# Side-chain substitutions in a minibinder against glutathione S-transferase

The surface of glutathione S-transferase covered by the binder is made up of several loops and the helices beside them. It is rich in arginine and lysine, with aromatic and aliphatic side chains lying among these positive charges. The binder is a 64-residue chain of three helices. All structures and outcomes described here are computational predictions, and none comes from an assay.

Target sequence: MILPILYSFRRCPYAMRARMAIIRAGFAHELREVNLRYRPEHMMEISPKGTVPVLQLVNGTVIEESLEIMQYVLDWQLNANEAEWIKRTDEEFKYHLDRYKYPNRYDNVNSLEHRTLASVFLDGLEQHIPSGNLSDAIFPFVRQFANHDRDWFDQQEWPNVHSWLDSNLSSEEFKKCMLKIG

Starting binder sequence: SESDYIKELRKIEKEVLEKFGITPEEFDKLYESPDSDDPYDIVQDVFQEYQRRRRERRRREEED

Each variant is built on the working design, the best found up to that point, and is compared with it. Substitutions always refer to the binder. Because they are made in groups, the share of each in an outcome can only be inferred.

## 1. F27R and D28P

When F27R and D28P are modeled, the complex is severely destabilized, and no reliable pose is found. In the working design, both of these helix 2 residues engage target R37, F27 by packing and D28 through a salt bridge. The variant replaces them with a like charge and a proline, which cannot pair with arginine and tends to disrupt helices. Either could account for the loss.

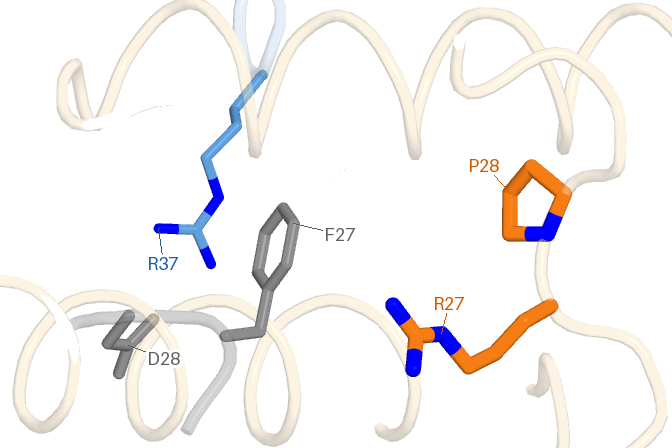
F27R and D28P laid onto the earlier pose near target R37, with old side chains in gray, new ones in orange and target residues in blue. In every panel, a dashed line is a polar contact in that particular model; some don't hold up in repeat predictions, and the text doesn't count them.

## 2. E13M and F20Y

E13M with F20Y is predicted to weaken affinity greatly, leaving the binder without a dependable placement. On helix 1, E13 normally forms a salt bridge with target R37, while F20 rests against target Y102 and R105. Methionine gives up the charge pair, and tyrosine adds a hydroxyl that may be hard to accommodate.

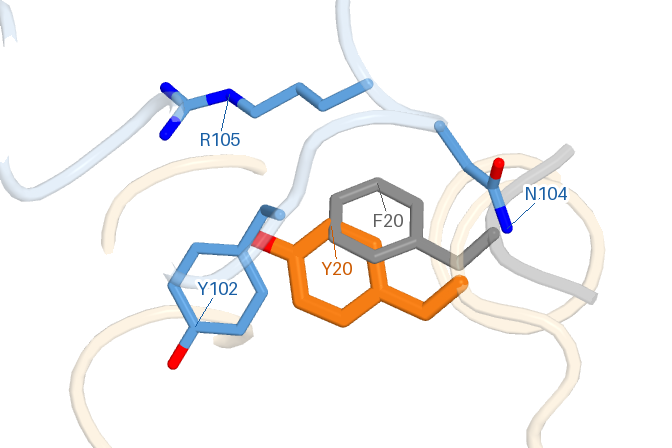
F20Y beside target Y102, N104 and R105.

## 3. L9A, R10K and F47D

Relative to the working design, L9A, R10K and F47D seem strongly to disfavor complex formation, and the modeled pose is uncertain. Binder L9 only grazes target R37, and lysine preserves the positive charge that binder R10 holds near that residue. F47D is the more drastic change. It puts a short carboxylate on helix 3 where a ring lay against target R39, M44 and G50, making it the likeliest cause.

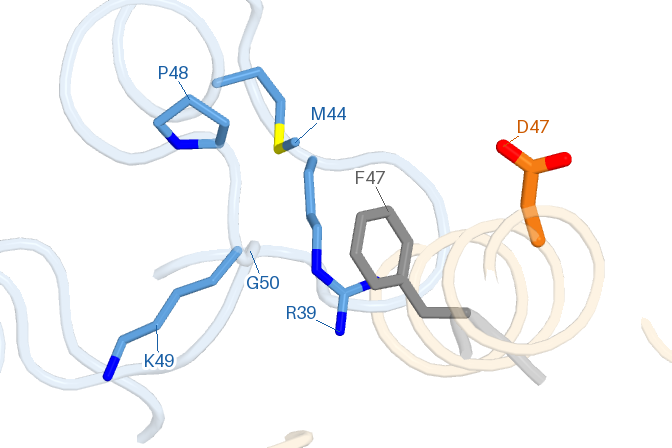
F47D laid onto the earlier pose, with target R39, M44, P48, K49 and G50.

## 4. Y31T and F47M

Predicted affinity is badly compromised by Y31T and F47M, again with no trustworthy pose. Y31, on helix 2, packs against target F9 and R37 and hydrogen bonds to target N35 and the backbone of L36. Threonine probably cannot reach as far, and its branched side chain suits a helix poorly. Methionine at 47 stays nonpolar but lacks the flat face that phenylalanine presents to the target.

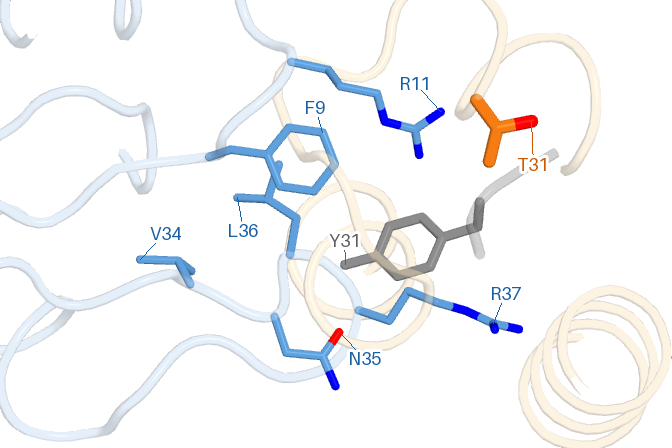
Y31T laid onto the earlier pose, with target F9, R11, N35, L36 and R37.

## 5. D37S and V43L

For D37S with V43L, predicted binding is higher. Both positions lie on helix 3. Where binder D37 made only marginal contact, serine hydrogen bonds to target K101 and Q144. Leucine extends the packing at position 43 from target L36 to R37 as well.

Elsewhere, binder D35 gains a salt bridge with target R143, and binder D41 engages target K101 and Y102, although binder Y31 loses several contacts. The gain may reflect a better seating of helix 3 as a whole. Both substitutions enter the working design.

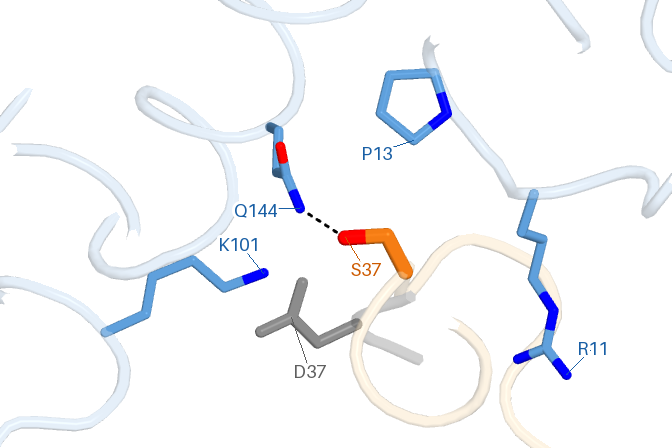
D37S, with the old binder laid onto the new pose, near target R11, P13, K101 and Q144.

## 6. F27V, D28Q and L43Y

Modeling F27V, D28Q and L43Y gives a less stable complex. Valine and glutamine make no lasting contact with the target, so the packing and salt bridge that these positions offered target R37 disappear. Tyrosine at 43 still lies against target L36 and R37 and adds a hydrogen bond to the latter, apparently too little to compensate. Binder E2 also loses touch with target Y38.

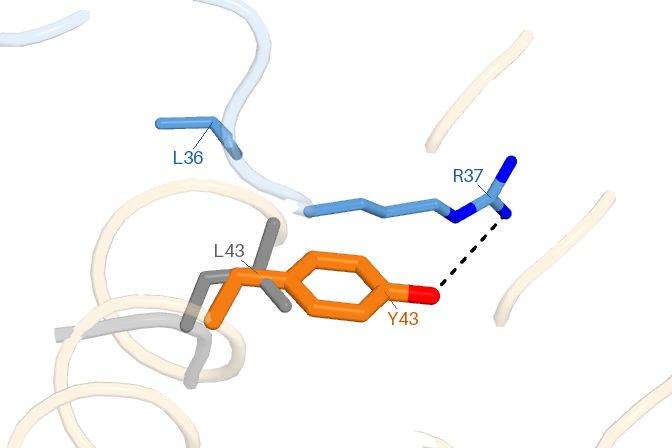
L43Y beside target L36 and R37.

## 7. E13A and L43R

E13A with L43R is expected to weaken affinity sharply, and the binder cannot be placed with confidence. Alanine removes the carboxylate that pairs with target R37, while arginine brings a positive charge into the leucine's contact with target L36 and R37. The two changes plausibly reinforce each other, withdrawing attraction and adding repulsion at the same target residue.

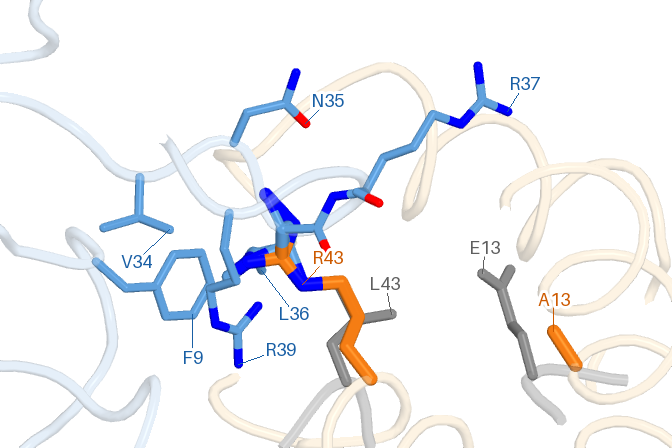
L43R and E13A near target F9, L36, R37 and R39.

## 8. D35Q and D45N

Compared with the working design, D35Q and D45N appear to disfavor the complex heavily, and no convincing pose emerges. D35, in the loop before helix 3, pairs with target R143, and D45, on that helix, pairs with target R105. The amides can still hydrogen bond but cannot form salt bridges, which suggests that charge matters in at least one of these places.

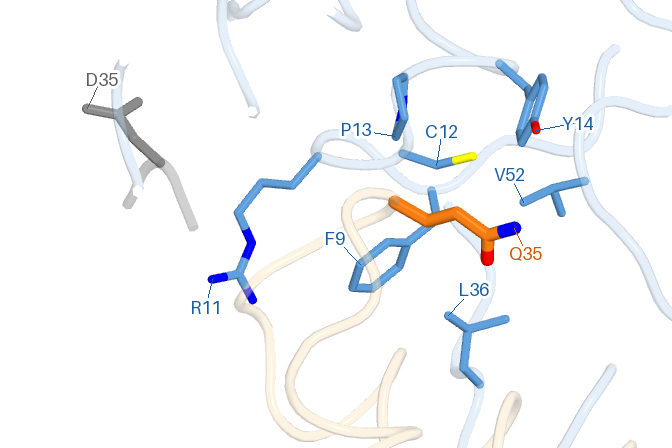
D35Q laid onto the earlier pose, with target F9, R11, C12, P13 and Y14.

## 9. L9F and Y31M

Predicted affinity is greatly improved by L9F and Y31M. Phenylalanine at binder position 9 packs against target R37, which leucine scarcely reached, and aromatic rings are well suited to lying along an arginine. Methionine keeps the backbone hydrogen bond to target R11, by now the only steady contact of Y31, so the tyrosine ring may have become dispensable.

Binder Y5 gains a hydrogen bond to the backbone of target R37. Meanwhile, binder F27 and D28 lose their contacts with that arginine, and binder I6 leaves target Y38. These exchanges do not fully explain so large a gain. Both substitutions are carried forward.

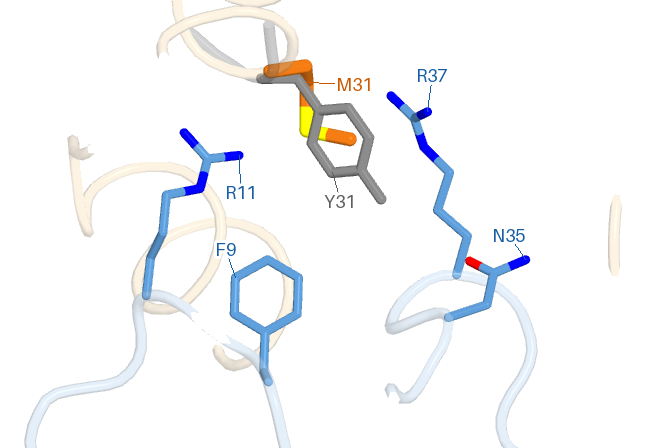
Y31M near target F9, R11, N35 and R37.

## 10. E2L and R10E

For E2L with R10E, predicted binding holds about steady. Leucine packs against target Y38 just as glutamate did. Reversing the charge at binder position 10 removes a possible repulsion from target R37, but the packing there is lost too, and no salt bridge forms. The effects may cancel or simply be small. Neither substitution is kept.

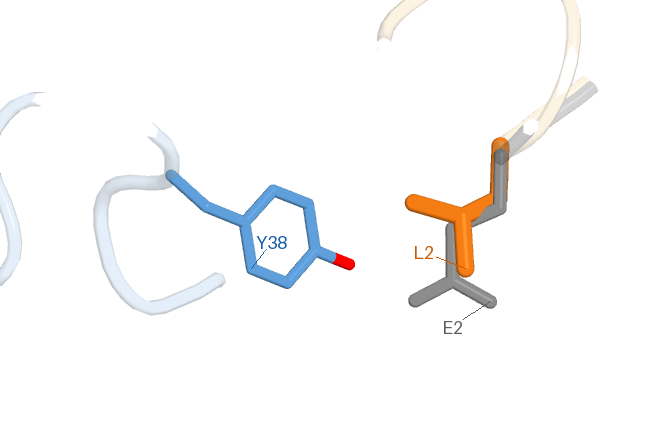
E2L beside target Y38.

## 11. F20D and L43Y

With F20D and L43Y modeled, the complex is markedly destabilized. Aspartate forms a salt bridge with target R105 but gives up the ring's contact with target Y102, and tyrosine at 43 again hydrogen bonds to target R37. Binder D38 also stops packing against target Y102, and binder Y40 shifts from target V52 to P13. Even with a new contact between binder K19 and target N104, the added polar interactions seem a poor exchange for the lost packing.

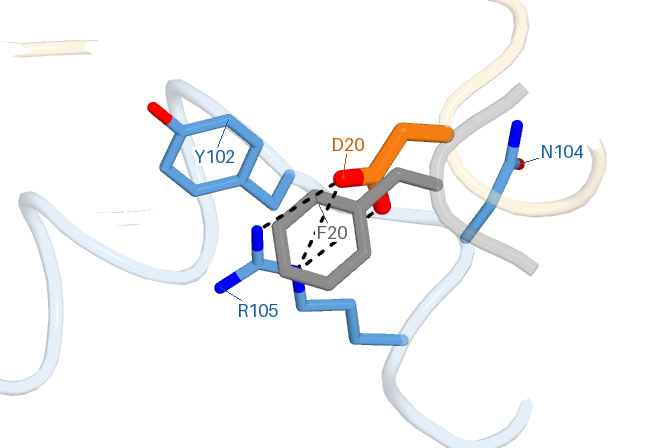
F20D near target Y102, N104 and R105.

## 12. F9V and F20L

F9V with F20L leaves predicted affinity essentially as it is. Valine is almost out of reach of target R37. Leucine, however, preserves packing against target Y102 and R105 and adds a backbone hydrogen bond to target N104, while binder D41 gains a bond to target Q144. Position 20 thus appears to accept a nonpolar side chain without a ring, and these gains may mask a cost at position 9. The working design is unchanged.

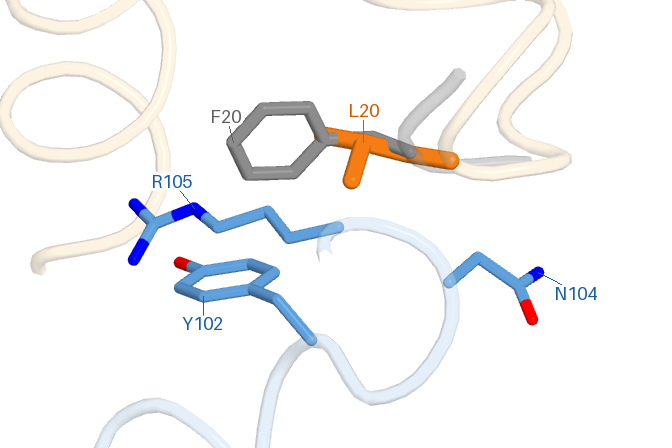
F20L near target Y102, N104 and R105.

## 13. F9L and D45S

Against the working design, F9L and D45S seem to disfavor formation of the modeled complex. Leucine makes little contact with target R37, and binder Y5 loses its bond to that residue's backbone. Serine reduces the salt bridge with target R105 to a hydrogen bond. New contacts from binder I6 and D41 do not make up the difference. Since a smaller residue at 9 is tolerated in the preceding variant, the lost charge is the more probable cause.

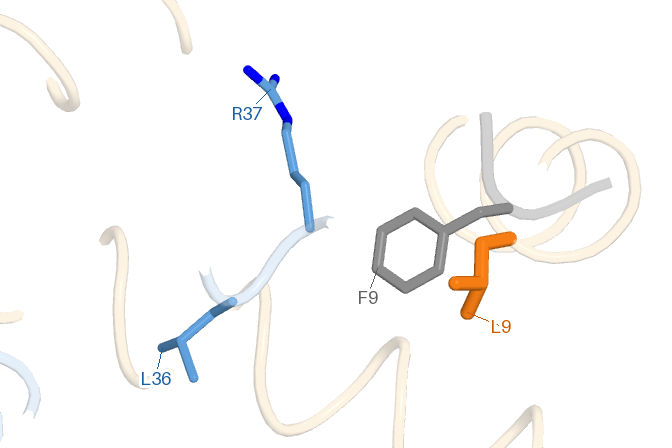
F9L beside target L36 and R37.

## 14. E2I, S37D and D38Y

Predicted affinity is virtually unaltered by E2I, S37D and D38Y. Isoleucine maintains the contact with target Y38. Tyrosine at binder position 38 still packs against target Y102 but loses both the hydrogen bond to it and the salt bridge with target K101. Aspartate at 37 takes over that salt bridge while still bonding to target Q144, so the lysine can apparently be served from either position. The substitutions are not retained.

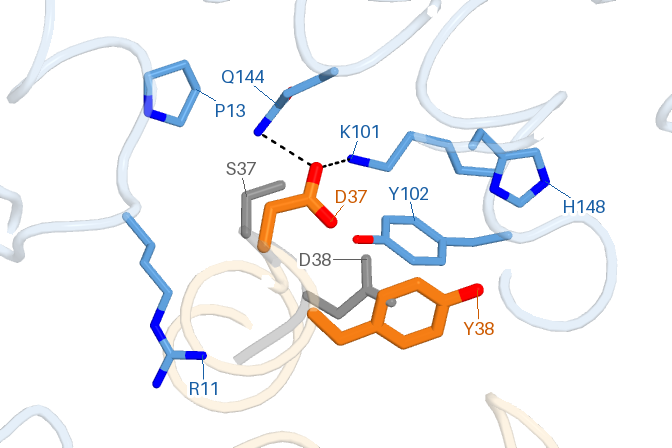
S37D and D38Y near target R11, K101, Y102 and Q144.

## 15. P34G, Y40H and F47H

For P34G, Y40H and F47H together, predicted binding is higher. With glycine in the loop, the binder backbone at position 34 hydrogen bonds to target R11 as well as R10, perhaps through added flexibility. Histidine at 40 keeps the packing against target F9, C12 and L36 but loses V52. Histidine at 47 remains against target R39 and G50, trading contact with M44 for a hydrogen bond to the backbone of K49.

Binder D35 now also touches target M178, and binder D41 bonds to target Q144. All three substitutions are adopted, although their separate contributions are unresolved.

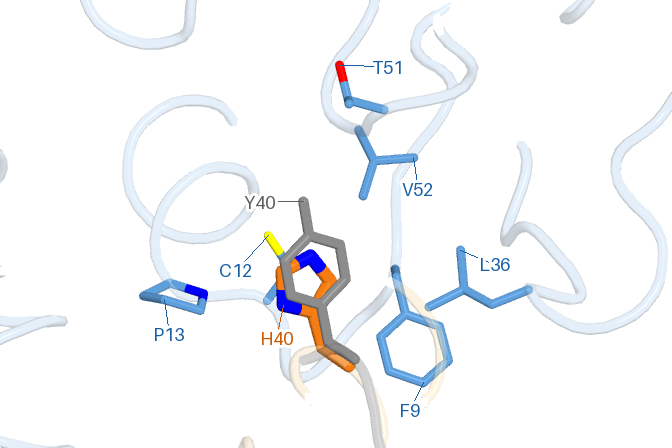
Y40H among target F9, C12, P13, L36, T51 and V52.

## The resulting design

The best design overall is variant 15, which carries L9F, Y31M, P34G, D37S, Y40H, V43L and F47H. Its interface is modeled with confidence, and it is predicted to bind far better than the starting design.

Final binder sequence: SESDYIKEFRKIEKEVLEKFGITPEEFDKLMESGDSSDPHDILQDVHQEYQRRRRERRRREEED

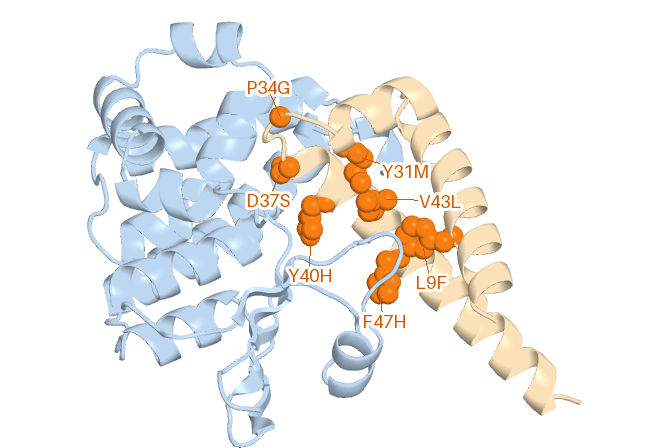
The whole final complex, with the target in pale blue, the binder in pale orange and side chains that differ from the start as orange spheres.

## What the target asks of a binder

The predictions favor acidic side chains facing the target's positive charges: binder E13 and D28 at target R37, D35 at target R10 and R143, D38 and D41 at target K101, and D45 at target R105. Small polar S37 bonds to target K101 and Q144, while the binder backbone from positions 30 to 36 holds target R10 and R11.

The favored packing comes from phenylalanine or leucine at binder position 20 against target Y102, leucine at 43 against target L36 and R37, and rings at 40 and 47, where histidine serves. Phenylalanine at 9 with methionine at 31 gives the largest predicted gain, though the ring at 9 does not appear indispensable. Positions 2 and 10 seem tolerant.

Subject to the caveat that no substitution is tested alone, the predictions argue against neutralizing E13, D35 or D45, against aspartate or tyrosine at 20, and against arginine or tyrosine at 43. They also disfavor removing the ring at 47, threonine at 31, and replacing F27 and D28 together. A new salt bridge or hydrogen bond appears most useful when the surrounding packing largely survives.